The target is a thioredoxin-like fold domain-containing protein from Nitrososphaerota.

Target sequence: MLNAGVKQNHAIEIFSAGCPLCRHITDEVEIGKCEGCSQTVYDINNMTDGVKRKMRDYGITSVPATIIDGNIKVVGIPDFPWICSDELYQKLKKEYPLRKS

Starting binder: NPNYPYAYVVVVDEGVVLIQPIEKGENIMEYELKFTTDNGKQYRKEFEAEKYEPVDYDEVAEELLKEYKAQN

Predicted structure:
């Protein structure tokens, strides 16, 4: 019997300045993520060296910015609802790759 | 409804520069800059430009850093 409740294990990283717009994205992602997914919010106004390195490696040049599994980058407020599904993440990999090569 | 960032970010060795564009008038943009050092100190500056004039955020951040270093 196939498991109809497929568990998603995405690692979601959000770079935030702590502003209302950034909070909106953080809240929307928290509400819409799957049970097995994790969410980490980095406050760029109070960064560690590790977070600063991540920003350089991910090429973060604006906030809010959302990185998923180190290979998807969504910048700003998305024009789609954040509702966890295989279809969502397949679409994000295709349309919002962190590296286009 | 396009994707819309809160601010542009320039990561530098000494910290991070946030650059927030704000419409001030029909053809005028104000850019509010906040430099947060790795020590948590904050320095603010602003400038204006014409609305459709391209802005090089790396150059703007570099100029702010030069001013910061000259004062400290």
């Amino acid at each position: 019997m196939l498991n109809a409740g497929v568990k998603q294990n995405h690692a979601i990283e959000i770079f935030s300045a702590g502003c209302p717009l950034c909070r909106h994205i953080t809240d929307e992602v928290e509400i819409g993520k799957c049970e097995g997914c994790s969410q980490t919010v980095y406050d760029i106004n109070n960064m560690t060296d590790g977070v600063k390195r991540k920003m350089r490696d991910y090429g973060i040049t604006s906030v809010p910015a959302t990185i998923i599994d180190g290979n998807i980058k969504v910048v700003g407020i998305p024009d789609f609802p954040w509702i966890c599904s295989d279809e969502l993440y397949q679409k994000l990999k295709k349309e919002y790759p962190l590296r286009k090569s | 409804n396009p994707n819309y960032p809160y601010a542009y970010v320039v990561v530098v060795d000494e910290g991070v520069v946030l650059i927030q564009p704000i419409e001030k008038g029909e053809n005028i943009m104000e850019y509010e800059l906040k430099f947060t050092t790795d020590n948590g100190k904050q320095y603010r500056k602003e400038f204006e430009a014409e609305k459709y004039e391209p802005v090089d955020y790396d150059e703007v951040a570099e100029e702010l850093l030069k001013e910061y270093k000259a004062q400290n």

All structures and effects on binding here are computed, not measured, and reflect how a structure prediction model judges the interface.

## Round 1

Problem: The parent sequence, meaning the best design so far, is the starting minibinder. What do V9T and L18R, in its first and second strands, do to it?

Solution: The mutant is predicted to bind much worse and has no reliable pose. In the parent, Val9 rests against the target's Ile44, Thr61, Ser62 and Val63, and Leu18 also touches that isoleucine. Putting a hydroxyl and a charge on this largely nonpolar patch is probably costly, though either could be responsible.

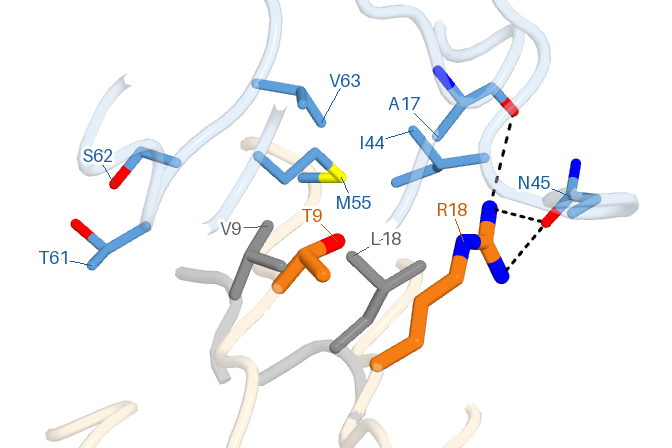
V9T and L18R with target Ile44, Thr61, Ser62 and Val63, showing old side chains in gray, new ones in orange and target residues in blue. Throughout, dashed lines are the polar contacts of just the one model drawn; the text follows the consensus of the predictions, so the two can differ.

## Round 2

Problem: How does the parent fare with A7V, in the loop before the first strand, and V9Q?

Solution: Together they are predicted to destabilize the complex severely, leaving its arrangement uncertain. The parent's Ala7 and Val9 form backbone hydrogen bonds with target Val63 and Thr61, respectively. A long, polar glutamine may fit poorly where valine packs, but the two effects cannot be separated.

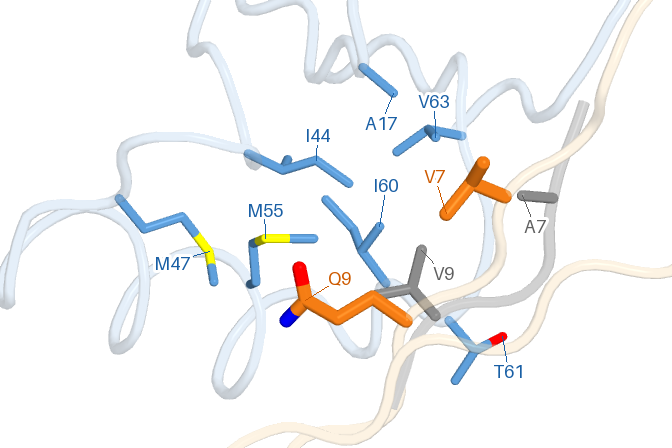
A7V and V9Q with target Ala17, Ile44, Thr61 and Val63.

## Round 3

Problem: What follows from N3G, in the opening loop, and V11I, in the first strand?

Solution: Predicted binding is about the same, and the parent stays. Gly3 gives up the contact Asn3 makes with target Ile77, while Ile11, like valine, lies against target Lys52, Met55 and Arg56. Binder Tyr6 and Leu18 lose touch with target Ala17 and Ile44, respectively. Methionine and the carbon stems of the two basic residues seem to accept either branched side chain.

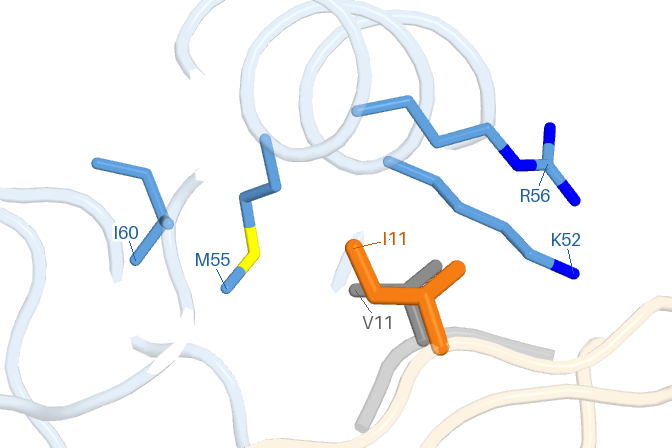
V11I with target Lys52, Met55 and Arg56.

## Round 4

Problem: What is the effect of V9A alone?

Solution: This binder is predicted to bind worse. Ala9 keeps the backbone hydrogen bond to target Thr61 but loses all of valine's packing. Binder Pro5 also leaves target Ser62, and binder Tyr6 leaves target Ala17 and Cys19. Since only two methyl groups are removed, the backbone bond apparently needs a side chain that fills the space beside it.

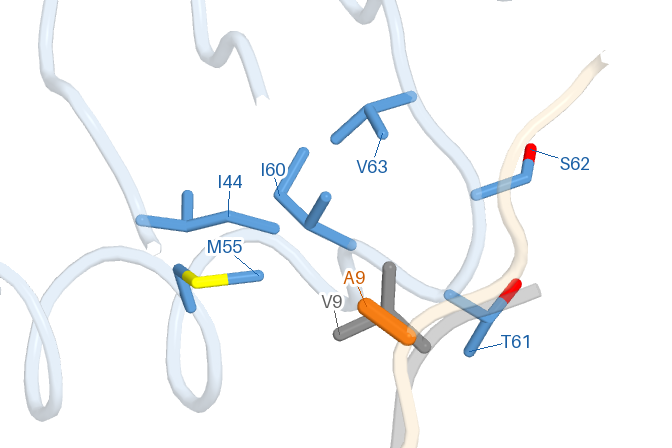
V9A with target Ile44, Thr61, Ser62 and Val63.

## Round 5

Problem: How does the complex respond to A7P with K34I, in the third strand?

Solution: The pair is predicted to destabilize it. Pro7 keeps the backbone bond to target Val63, packs against that residue and adds a hydrogen bond to target Ser62. Ile34, however, cannot replace lysine's hydrogen bond to target Asn45. Binder Tyr6 shifts from target Ala17 and Cys19 toward Gly76 and Ile77. The lost bond or the rearranged loop may outweigh the gains.

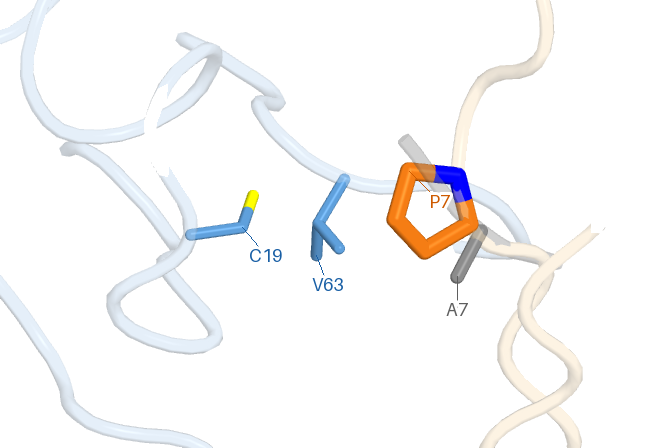
A7P with target Cys19 and Val63.

## Round 6

Problem: What happens when L18K joins D38Q, in the loop after the third strand?

Solution: Much worse binding is predicted, with no dependable placement of the binder. Lysine puts a charge where Leu18 meets target Ile44. Glutamine removes the charge that lets binder Asp38 pair with target Lys52, although it would also relieve repulsion from target Asp49. Either mutation could account for the result.

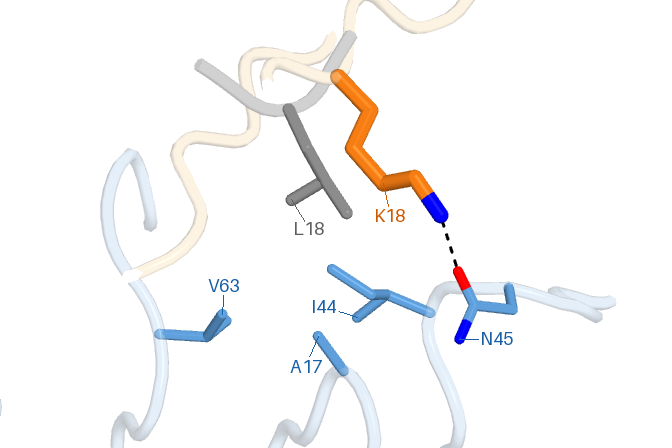
L18K with target Ala17, Ile44, Asn45 and Val63.

## Round 7

Problem: What does V11D do to the parent?

Solution: It is predicted to bind worse, and its pose becomes uncertain. An acid might seem a natural partner for target Lys52 and Arg56, but Val11 packs against them and against target Met55. With isoleucine tolerated in round 3, this site appears to need nonpolar surface more than an opposite charge.

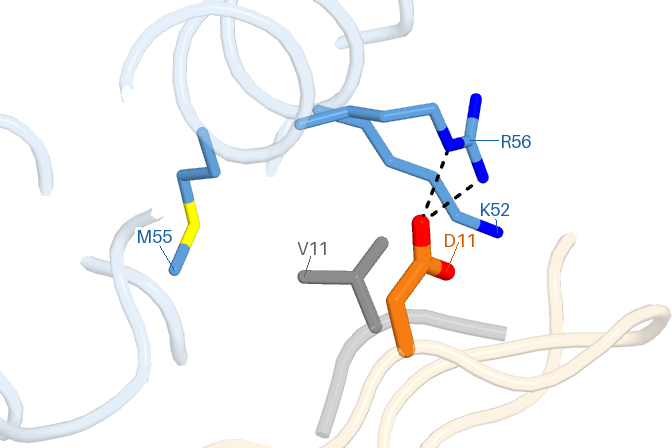
V11D with target Lys52, Met55 and Arg56.

## Round 8

Problem: Consider V9F with E14D, in the turn between the first two strands. Does binding change?

Solution: The mutant is predicted to bind far worse, and no trustworthy pose emerges. Binder Glu14 only grazes target Lys52, and aspartate keeps its charge, so suspicion falls on position 9. A phenyl ring may be too bulky for the space valine occupies beside target Thr61 and Val63, though it is not tested alone.

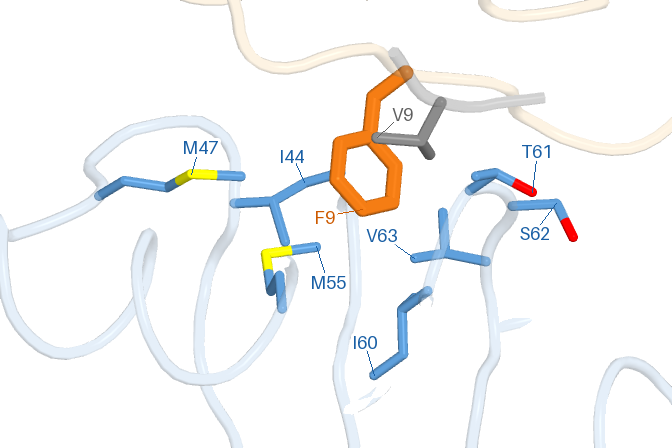
V9F with target Ile44, Met55, Thr61 and Val63.

## Round 9

Problem: How do Y6F, in the opening loop, and L18W affect the complex?

Solution: They are predicted to destabilize it greatly, with no settled binding mode. The parent's Tyr6 lies against target Ala17, Cys19 and Val63, and phenylalanine removes only its hydroxyl. Replacing Leu18 with tryptophan is the larger change and may crowd target Ile44, but neither mutation can be blamed with certainty.

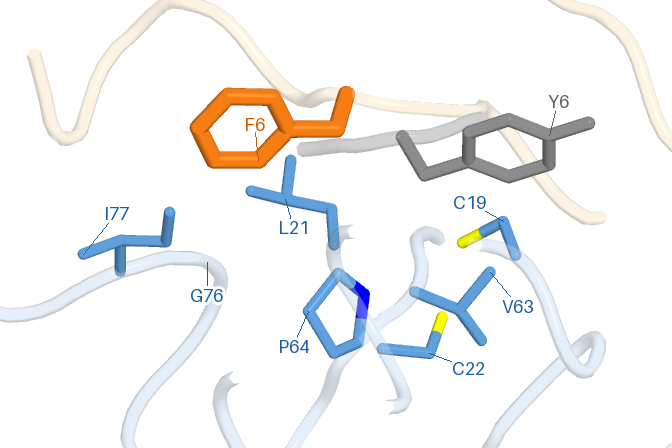
Y6F with target Cys19, Leu21, Val63 and Pro64.

## Round 10

Problem: What comes of N1Y, at the binder's amino terminus?

Solution: It is predicted to bind about as well as the parent, which is retained. Asn1 merely brushes target Asp79, and Tyr1 finds no lasting partner. Elsewhere, binder Leu18 trades target Ile44 for Ala17. An aromatic ring presumably adds little when it has nothing to rest on.

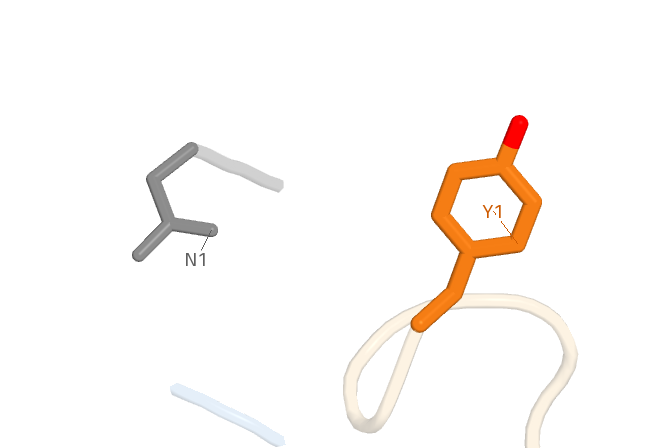
N1Y, with the old binder laid onto the new pose and no target residue near enough to draw.

## Round 11

Problem: What is the result of combining N3H and V9S?

Solution: Predicted binding is far worse, and the binder cannot be placed with confidence. The parent's Asn3 touches target Ile77, a contact that seemed dispensable in round 3. Serine at position 9 is the likelier cause, being both too small to reproduce valine's packing and more polar.

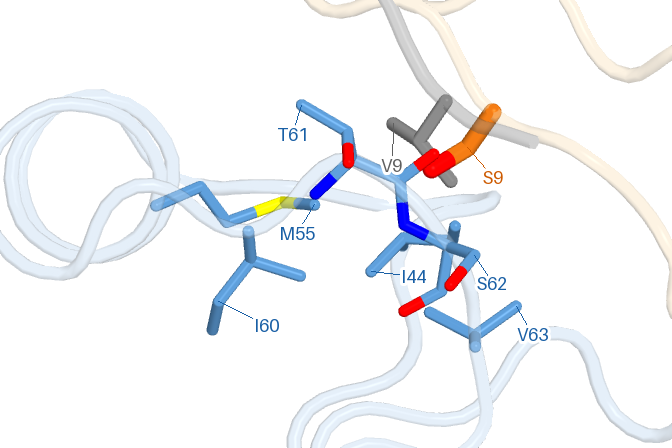
V9S with target Ile44, Thr61, Ser62 and Val63.

## Round 12

Problem: V12W and G15D both fall in the turn after the first strand. What do they do?

Solution: The prediction is a strongly destabilized complex without a well-defined pose. Binder Val12 hydrogen-bonds through its backbone to target Lys52 and Arg56, while binder Gly15 scarcely reaches the lysine. Glycine allows backbone angles that other residues resist, so losing it, or adding a bulky tryptophan, may distort the turn that presents those bonds.

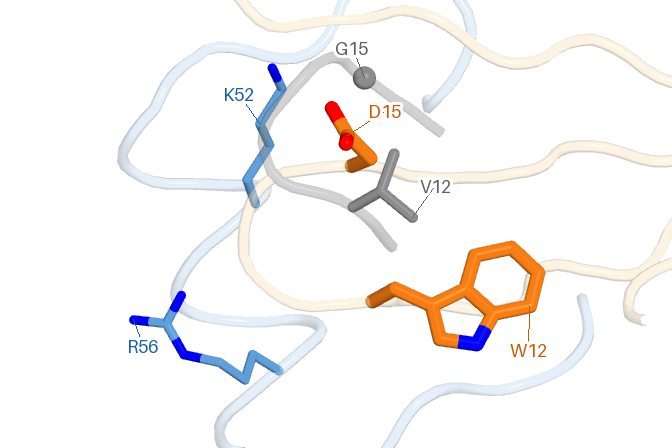
V12W and G15D with target Lys52 and Arg56.

## Round 13

Problem: How does T36I, in the third strand, affect binding?

Solution: The mutant is predicted to bind better and becomes the parent sequence. Thr36 hardly reaches target Asn45, whereas Ile36 packs against both Ile44 and Asn45. Isoleucine keeps the branching that suits a strand while offering more nonpolar surface, which probably explains the gain. Binder Val16 also picks up target Lys52 and Met55. In the opening loop, Tyr6 moves from target Ala17 and Cys19 to Ser62, which binder Pro5 leaves.

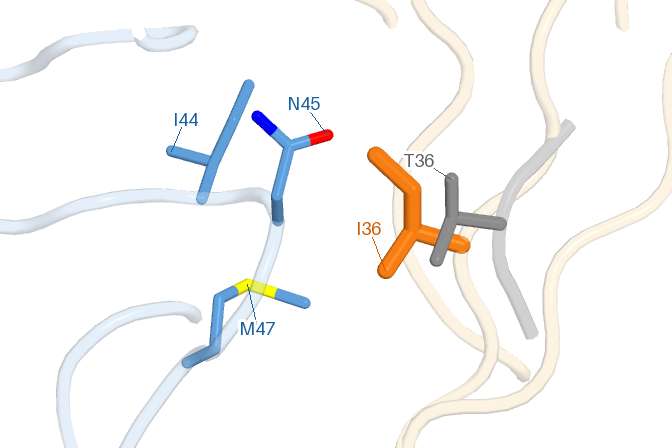
T36I with target Ile44, Asn45 and Met47.

## Round 14

Problem: With Ile36 in place, what do Y6L and A7V do?

Solution: They are predicted to stabilize the complex, and both enter the parent sequence. Leu6 keeps tyrosine's contact with target Ser62 and adds Val75. Val7 retains the backbone bond to target Val63 and now packs against Ala17, Cys19 and Val63, while binder Tyr8 gains target Ser62. The pair seems to cover this nonpolar surface more fully, though neither earns the credit alone. Valine's presence here also points to V9Q as the likelier problem in round 2.

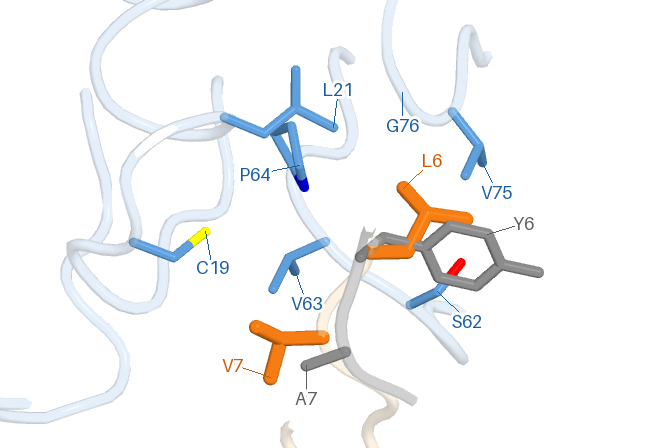
Y6L and A7V with target Cys19, Ser62, Val63 and Val75.

## Round 15

Problem: What is the effect of D38F on this parent?

Solution: It is predicted to bind much worse. Phe38 touches target Asp49 and Lys52, but aspartate's salt bridge to the lysine is gone. Binder Val7, Tyr8 and Val16 also lose target Ala17, Ser62 and Ile44, respectively. A ring between charged residues appears to be a poor substitute for an ion pair, whose loss may also have mattered in round 6.

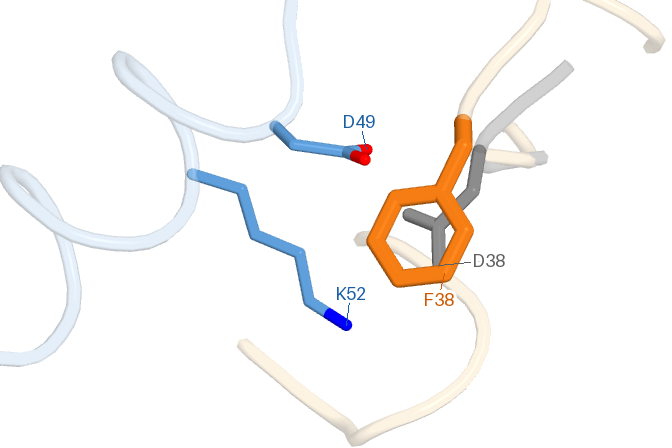
D38F with target Asp49 and Lys52.

## Round 16

Problem: What does D13E, in the turn after the first strand, change?

Solution: Predicted stability is essentially unchanged, so Asp13 stays. Glu13 keeps the backbone hydrogen bond to target Lys52 but loses the salt bridge to Arg56, and binder Val12 loses its bond to the same arginine. These two links apparently are not essential, at least while the turn remains acidic.

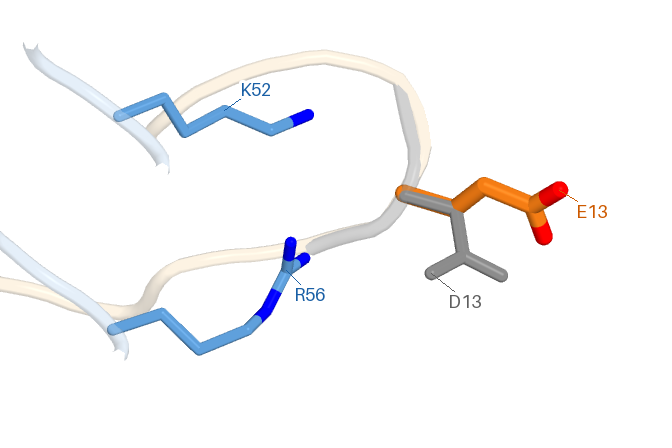
D13E with target Lys52 and Arg56.

## Round 17

Problem: How does the parent respond to Y8F, in the first strand?

Solution: The mutant is predicted to bind much as before and is not adopted. Phe8 rests against target Ser62 just as Tyr8 does. The ring seems to supply this contact, with little help from the hydroxyl.

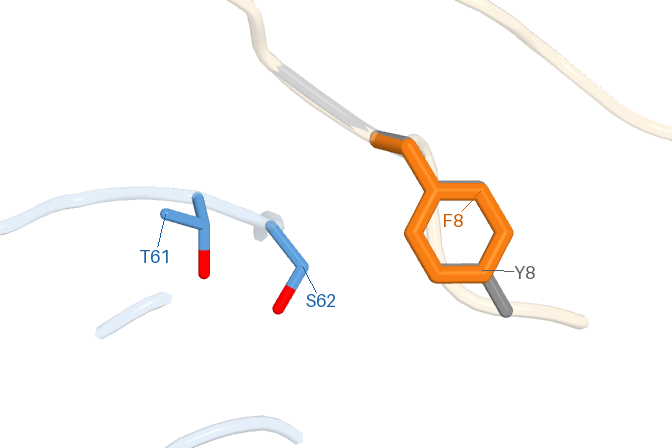
Y8F with target Thr61 and Ser62.

## Round 18

Problem: What follows from D13R?

Solution: This mutation is predicted to destabilize the complex. Arg13 keeps the backbone bond to target Lys52, but the salt bridge and binder Val12's bond to target Arg56 both disappear. Glutamate loses those too without a clear penalty, so the difference probably comes from placing a positive charge beside two basic target residues. Binder Val16 also slips away from target Ile44 and Lys52.

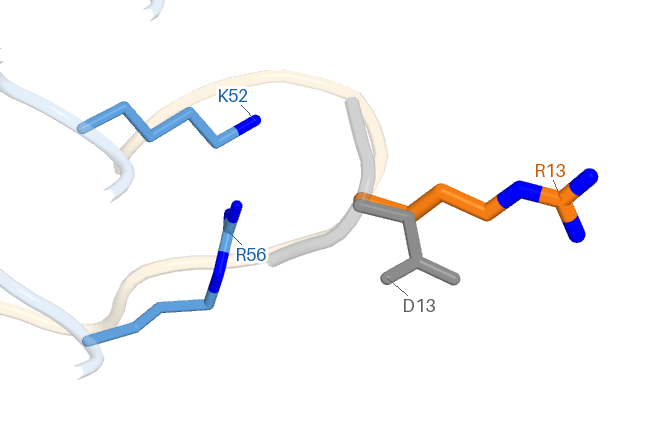
D13R with target Lys52 and Arg56.

## Round 19

Problem: What does P2L, near the amino terminus, do?

Solution: No real change in binding is predicted, and the parent stands. Pro2 lies against target His24 and Ile77, and Leu2 meets the same pair. Either nonpolar side chain seems adequate, with no evident need for proline's rigidity.

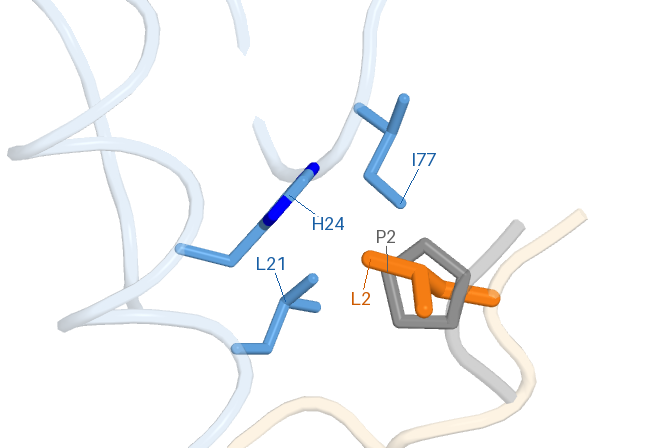
P2L with target Leu21, His24 and Ile77.

## What the predictions favor

The best design is the one from round 14, carrying Y6L, A7V and T36I. It is predicted to bind far better than the starting binder, with a confidently modelled interface.

Final sequence: NPNYPLVYVVVVDEGVVLIQPIEKGENIMEYELKFITDNGKQYRKEFEAEKYEPVDYDEVAEELLKEYKAQN

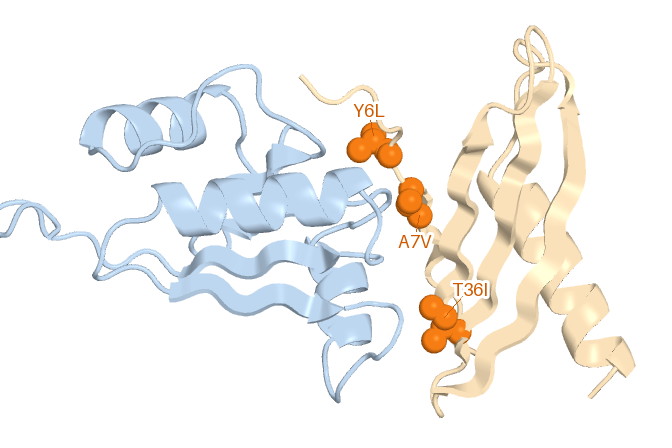
The whole final complex, with the target in pale blue, the binder in pale orange and the side chains that differ from the start as orange spheres.

The predictions favor a binder whose backbone hydrogen-bonds to target Val63 and Thr61 through positions 7 and 9, surrounded by medium-sized nonpolar side chains. Valine is preferred at 9, where alanine alone is predicted to bind worse and every pair containing a polar or aromatic replacement fares far worse. Leu6 and Val7 together cover target Ala17, Cys19, Ser62, Val63 and Val75. Binder Val16, Leu18 and Ile36 gather around target Ile44, and position 11 takes valine or isoleucine against target Lys52, Met55 and Arg56.

Around that core, the predictions favor Asp38 paired with target Lys52 and an acidic residue at 13. Binder Lys34, which bonds to target Asn45, and the turn's Val12 and Gly15 are safest left alone, though each is changed only as part of a pair. Binder positions 1, 2, 3 and 8 tolerate the substitutions tried. The changes to avoid are shrinking Val9, an acid at 11, a positive charge at 13, an aromatic ring at 38 and, on the weaker evidence of paired mutations, polarity or bulk at 9 and charge or bulk at 18.